# Fitting a minibinder to an archaeal DUF424 protein

A surface that mixes oily side chains with charges and exposed backbone sets a binder a chemical problem: how to cover the nonpolar parts without stranding polar groups away from water. The site here, on an archaeal DUF424 family protein, was such a surface, built mostly of strands and loops. The binder, 94 residues long, faced it with two helices and their connecting loop.

Target sequence: MFIRLASGVKNRSTNLCTSSDLMIMTKIHTSGSETILAACDSELLGKTLEEGDICISVNSTFFGETEVTEDEFRGMLACATSANIVGEKAVNIAIELNCIHPDAVMRILGVPYAMFFNMG

Starting binder: QKYSVSVKDYSLYLELLSESGDDKRYKLIIEDKNGKKTIAYFDITDDSVTIESDSNDPKMDRIIRMVAKQLSVQKFTPEEILFMLYSVLLYINQ

All the structures and binding effects below were computed, not measured.

## The first helix and the target's tail

The first mutant combined Arg62 to Lys, Met66 to Lys and Glu79 to Ser. This form was predicted to grip the target far more tightly, and became the running best. Lys66 took over Arg62's salt bridge to the target's Glu34 and hydrogen bond to the Asn118 backbone, while still packing on Phe117 and Met119. Lys62 bonded to the backbone of that methionine. Ser79 gained a hydrogen bond to the target's Asp53, possibly also relieving repulsion between acids.

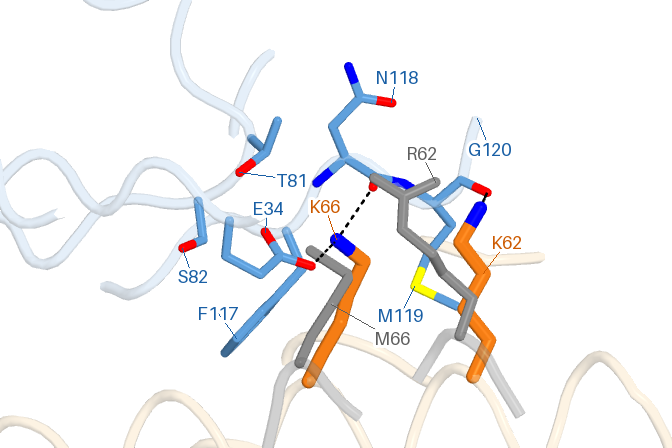
Met66 to Lys and Arg62 to Lys near the target's Glu34, Asn118 and Met119, with old side chains gray, new ones orange and target residues blue. These views use one predicted model apiece and draw its polar contacts as dashes; only those that persist from model to model count as bonds in the text.

## Along the second helix

Following Pro78 to Glu, Tyr86 to Gly and Tyr91 to Glu, predicted binding was far worse than the running best's. No reliable pose emerged. Tyr91 had rested on the target's Ile100 and His101, while the other two contributed little contact, though glycine may have destabilized the helix.

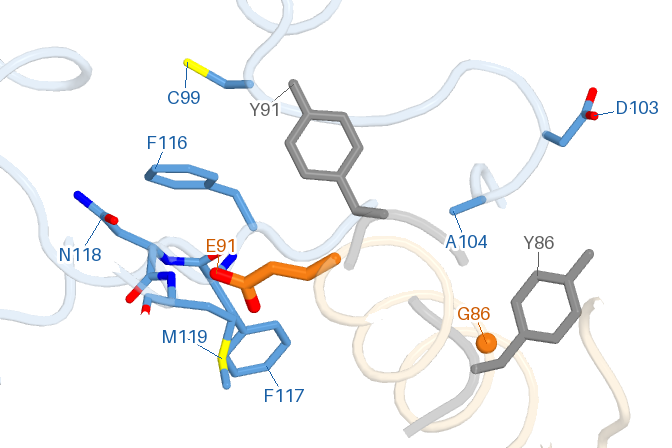
Tyr91 to Glu and Tyr86 to Gly, overlaid on the earlier pose, near the target's Asp103, Ala104 and Phe117.

In simulations, the variant with Phe83 to Tyr, Met84 to Phe and Tyr91 to Phe was predicted to bind less favorably. Tyr83 added hydrogen bonds to the target's backbone at Ala104 and Tyr113 but left Val105. Phe84 kept methionine's partners, and Phe91 turned toward the target's Phe117, Asn118 and Met119. The new bonds apparently did not pay for the rearrangement.

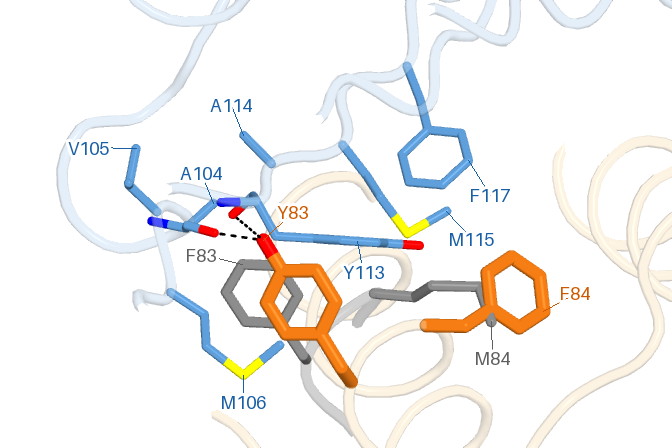
Phe83 to Tyr and Met84 to Phe beside the target's Ala104, Tyr113 and Met115.

With Lys62 to Ser, Tyr91 to Asn and Gln94 to Tyr, the modelled binder appeared to hold on far less tightly. Ser62 only grazed the target's Met119, and Asn91 traded ring packing for a bond to the His101 backbone. Tyr94's new packing on the target's His101 and Asp103 seemingly could not compensate.

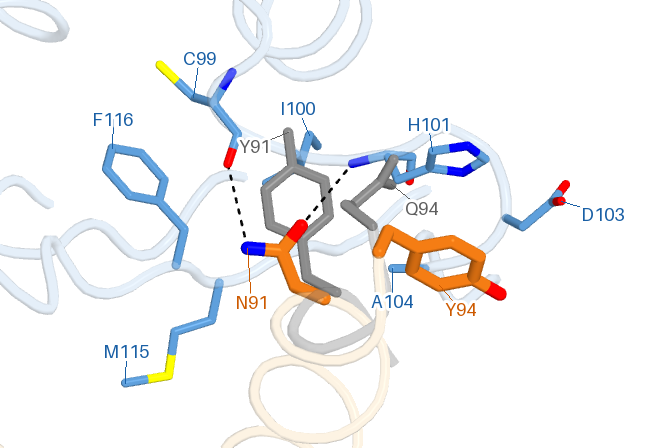
Tyr91 to Asn and Gln94 to Tyr near the target's His101 and Asp103, with the old binder overlaid on the new pose.

For the variant with Tyr3 to Arg, Glu80 to Lys and Tyr91 to Lys, predicted affinity declined sharply. Its placement was uncertain. Glu80 had lain against the target's Ile54 and Ile56, and reversing its charge while adding positive charges elsewhere may have been too disruptive.

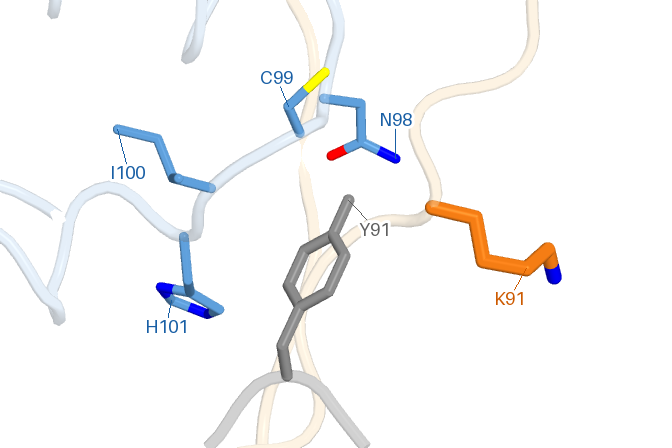
Tyr91 to Lys, overlaid on the earlier pose, near the target's Ile100 and His101.

When Tyr86 to Asp, Leu90 to Ile and Tyr91 to Asp were applied, computed binding persisted about unchanged. Asp86 made no lasting contact, and Ile90 kept only the target's Ala104. Asp91 found the target's Phe117, while the binder's Arg65 gained a salt bridge to Glu34, perhaps offsetting the lost packing.

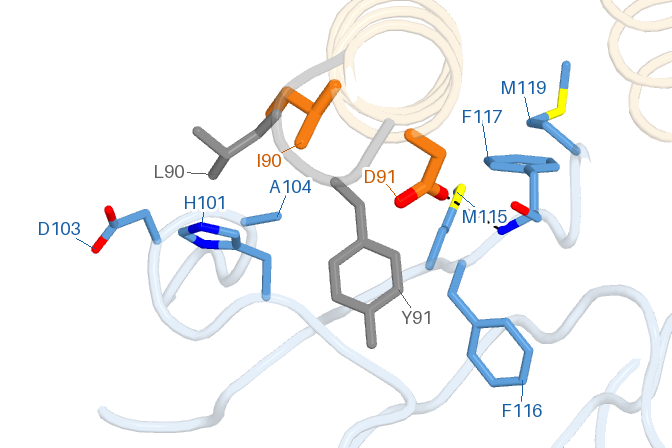
Tyr91 to Asp and Leu90 to Ile near the target's His101, Ala104 and Phe117.

The form with Glu80 to Gln, Ser87 to Val and Val88 to Leu was predicted to grip more tightly, and became the running best. Where serine had hardly reached, Val87 packed on the target's Ala104, Met115 and Phe117. Leu88 stayed on the target's Phe117 and Met119, and Gln80 retained Ile56 without carrying a charge. Fuller nonpolar coverage is a plausible explanation, though no mutation was isolated.

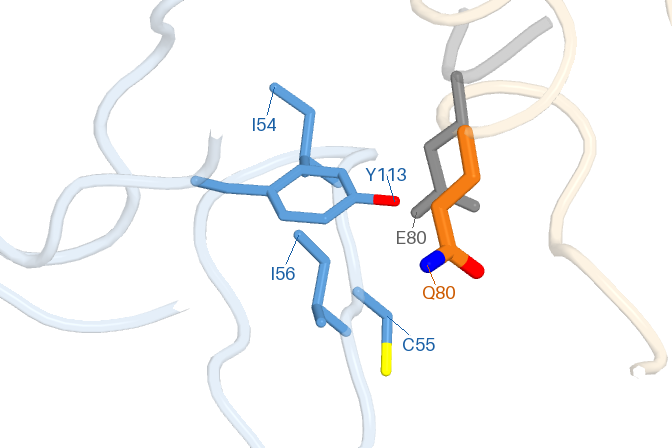
Glu80 to Gln beside the target's Ile54, Cys55 and Ile56.

## Both helices against the central strands

Following Gln70 to Lys alone, the target was expected to be bound far more weakly. Lysine kept glutamine's hydrogen bonds to the target's Ser82 and Asn84 and its packing on Phe117, but lost Ile36. A positive charge probably sat poorly in this partly oily spot.

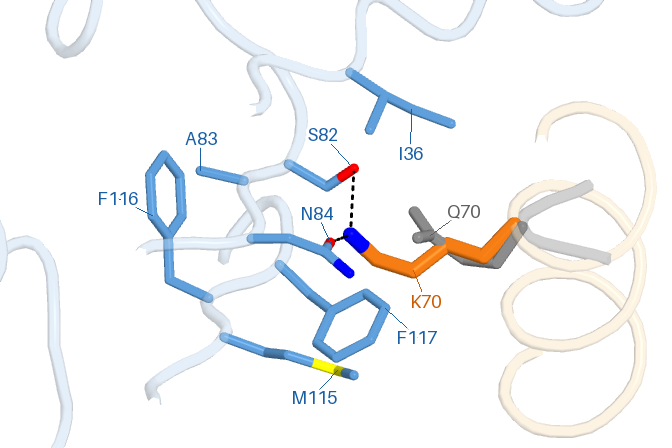
Gln70 to Lys among the target's Ile36, Ser82, Asn84 and Phe117.

In simulations, the variant with Gln80 to Asn, Leu88 to Glu and Tyr91 to His was computed to bind far less favorably. It found no convincing pose. Leu88 had covered the target's Phe117 and Met119, where a carboxylate would likely be costly to bury.

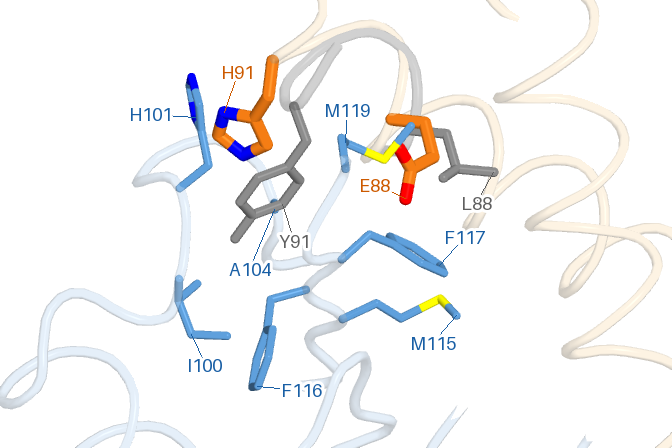
Tyr91 to His and Leu88 to Glu, overlaid on the earlier pose, near the target's His101, Phe117 and Met119.

With Gln70 to Leu, Ser72 to Glu and Leu90 to Trp, the binder appeared far weaker in the model. Leu70 preserved glutamine's packing but could not hydrogen-bond to the target's Ser82 or Asn84. Glu72 lost serine's bond to the target's Ser31, and Trp90 no longer touched Ala104. Unsatisfied polar groups may explain part of the drop.

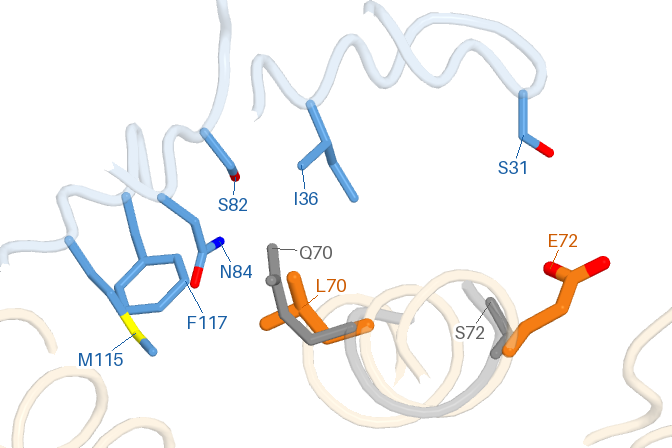
Gln70 to Leu and Ser72 to Glu near the target's Ser31, Ile36 and Asn84.

For the variant with Thr77 to Met, Phe83 to Lys and Leu88 to Ser, computed affinity fell steeply. The complex could not be modelled with confidence. Phe83 had nestled among the target's Ala104, Val105, Met106, Tyr113 and Met115, presumably a poor home for lysine. Thr77's bond to the target's Cys55 backbone and Leu88's packing were also at stake.

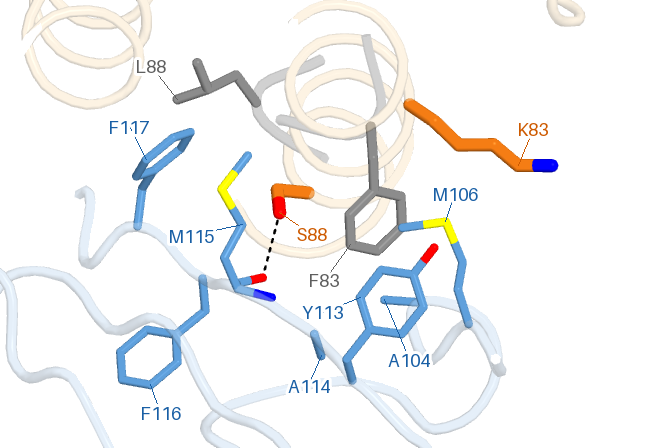
Phe83 to Lys and Leu88 to Ser near the target's Met106, Met115 and Phe117.

When Gln80 to Val, Met84 to Trp and Tyr91 to His were applied, the predicted interaction weakened. Val80 added the target's Tyr113, but Trp84 reached no new partners and His91 lost tyrosine's backbone bonds to Cys99 and His101. The binder's Gln70 also slipped off the target's Ser82 and Phe117, perhaps displaced by the bulky tryptophan.

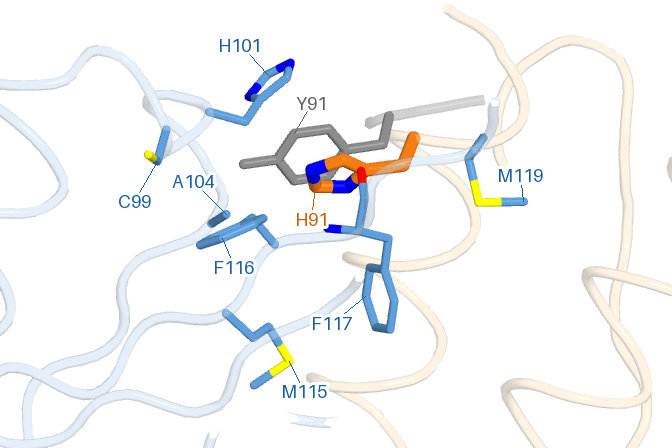
Tyr91 to His near the target's Cys99, His101, Phe116 and Phe117.

The form with Ile63 to Ala, Thr77 to Asn and Leu88 to Asp was predicted to grip far less tightly. Its position remained unresolved. Ile63 had merely brushed the target's Met119, so an acid replacing Leu88's nonpolar packing was the likelier cause.

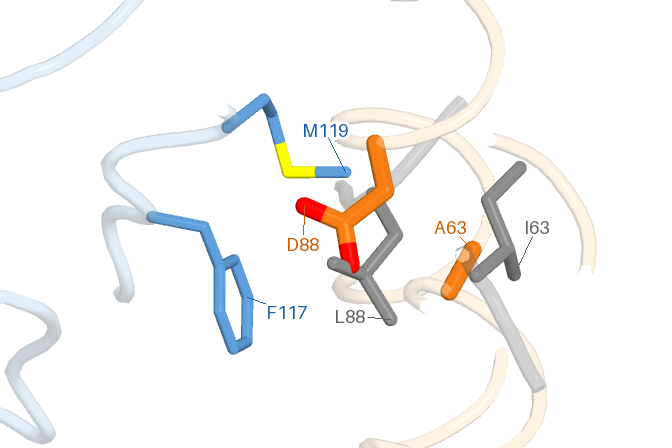
Leu88 to Asp and Ile63 to Ala, overlaid on the earlier pose, near the target's Phe117 and Met119.

## The connecting loop and its neighbors

Following Gln74 to Asn alone, the target was expected to be bound better, and this mutant became the running best. The shorter amide kept both the hydrogen bond to the target's Asn59 and the packing on Phe62. Elsewhere, the binder's Gln80 gained a bond to the target's Ser57 backbone and Gln70 lost Ser82. The contacts do not clearly explain the gain.

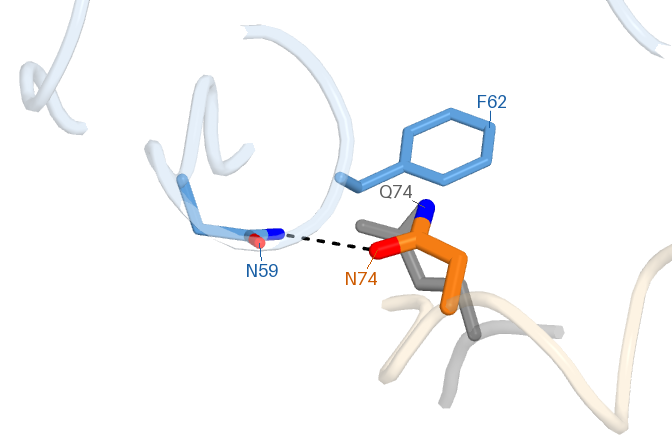
Gln74 to Asn beside the target's Asn59 and Phe62.

In simulations, the variant with Gln70 to His, Phe76 to Tyr and Thr77 to Asn was predicted to bind about as favorably as the running best. His70 kept glutamine's packing and bonded to the target's Ser82, while Tyr76 took over the bond to Asn84. Asn77 held the target's Cys55 backbone but lost threonine's packing. These exchanges seem to have balanced.

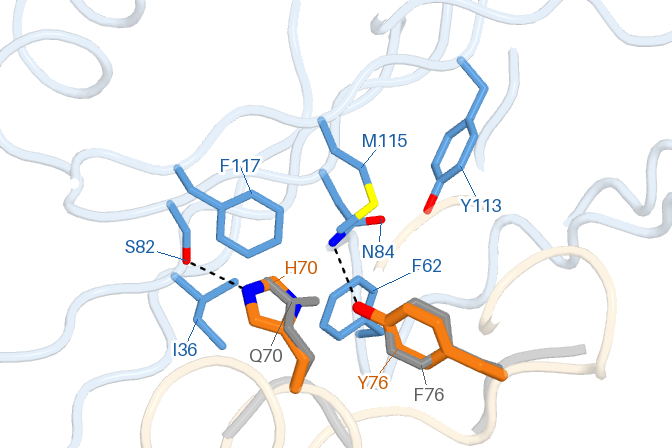
Gln70 to His and Phe76 to Tyr near the target's Ile36, Ser82 and Asn84.

With Gln70 to Arg, Ser79 to Leu and Phe83 to Leu, the binder appeared far weaker by prediction. No dependable pose was found. Arginine brought charge to position 70, as lysine had, while the leucines removed Ser79's hydroxyl, beside the target's Cys55, and Phe83's broad ring. Any of these could have mattered.

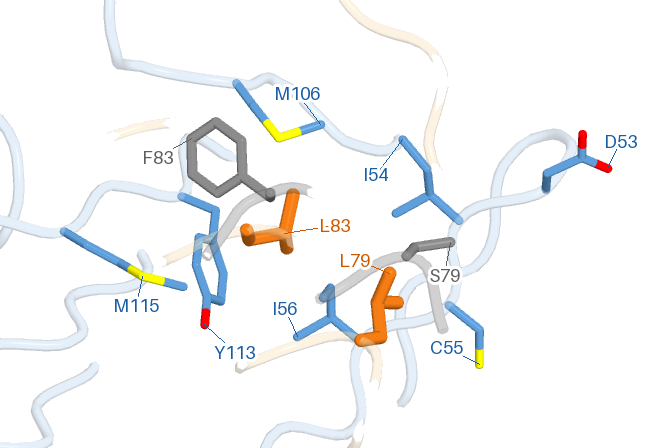
Phe83 to Leu and Ser79 to Leu near the target's Ile54, Cys55, Met106 and Tyr113.

For the variant with Gln70 to His, Thr77 to Asn and Tyr91 to Lys, predicted affinity declined. His70 and Asn77 behaved as before, but without Tyr76 to bond to the target's Asn84. Lys91 bonded to the target's Phe117 backbone, giving up tyrosine's packing and its bonds to Cys99 and His101. Either difference could account for the decline.

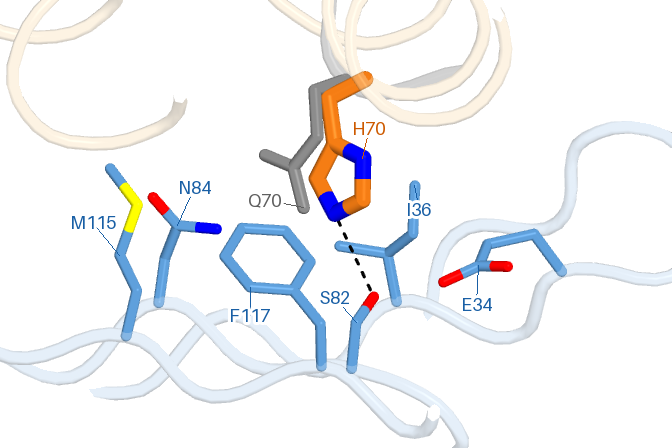
Gln70 to His near the target's Ile36, Ser82, Asn84 and Phe117.

When Asn74 to Trp, Tyr86 to Ala and Tyr91 to Asn were applied, modelled binding weakened. The binder shifted as Trp74 spread over the target's His29, Thr61 and Phe62, losing the bond to Asn59. Ala86 made no steady contact and Asn91 scarcely reached the target's His101, so the loop's new packing seemingly fell short of the losses.

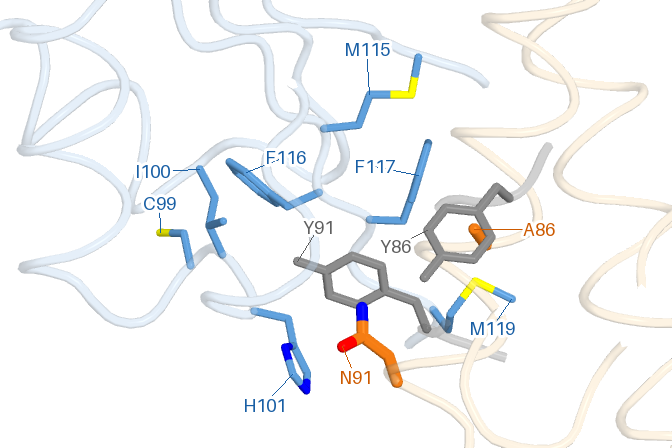
Tyr91 to Asn and Tyr86 to Ala near the target's His101, Phe116 and Phe117.

The form with only Met84 to Glu was predicted to grip far less tightly. It had no trustworthy pose. Methionine had packed on the target's Met115, and a charge against that nonpolar surface was probably too expensive.

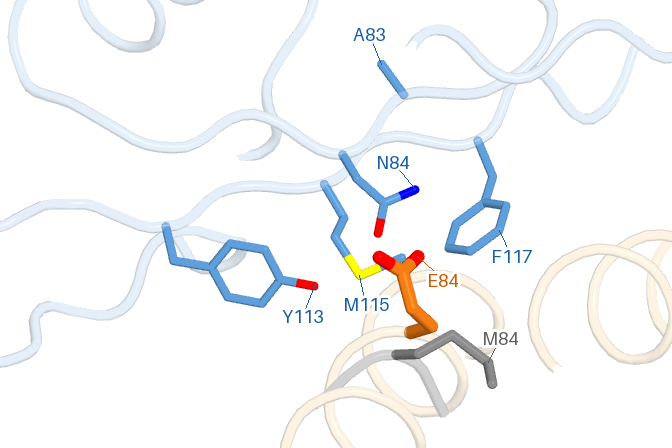
Met84 to Glu, overlaid on the earlier pose, near the target's Met115 and Phe117.

## What this target wants

The best design overall was the Gln74 to Asn mutant, which also carried Lys62, Lys66, Ser79, Gln80, Val87 and Leu88. It was predicted to bind far better than the starting design, with a confidently modelled interface.

Final binder: QKYSVSVKDYSLYLELLSESGDDKRYKLIIEDKNGKKTIAYFDITDDSVTIESDSNDPKMDKIIRKVAKQLSVNKFTPSQILFMLYVLLLYINQ

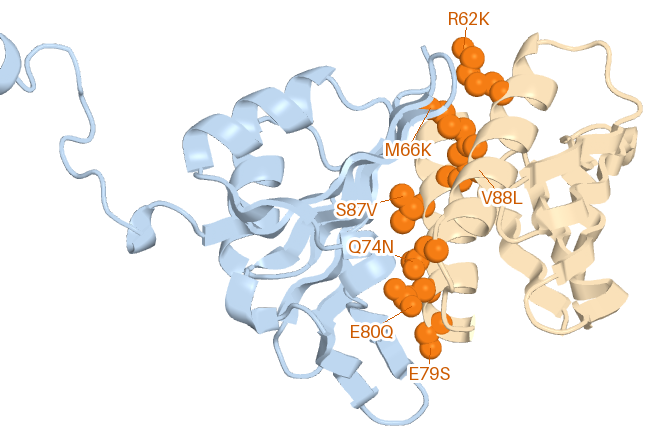
The whole final complex, with the target pale blue, the binder pale orange and side chains that differ from the start as orange spheres.

The predictions favored a nonpolar face on the binder's second helix: Phe83 amid the target's Met106, Tyr113 and Met115, with Met84, Val87 and Leu88 covering Met115, Phe117 and Met119. Beyond it, Tyr91 supplied packing and backbone hydrogen bonds around the target's His101, although aspartate was tolerated there in one combination.

Around that core they favored polar side chains that also pack. Lys62 and Lys66 met the target's tail, with Lys66 also pairing with Glu34. Position 70 suited a neutral hydrogen bonder, glutamine or, alongside Tyr76, histidine. Asn74 fitted the target's Asn59 and Phe62, while Thr77, Ser79 and Gln80 bonded to its backbone at Cys55 and Ser57.

The clearest things to avoid were lysine at binder position 70 and glutamate at 84, each tested alone. Polar residues at 88, replacements for Phe83 and larger rings at 84 also accompanied weaker predicted binding, but only in combinations, so those warnings are less certain.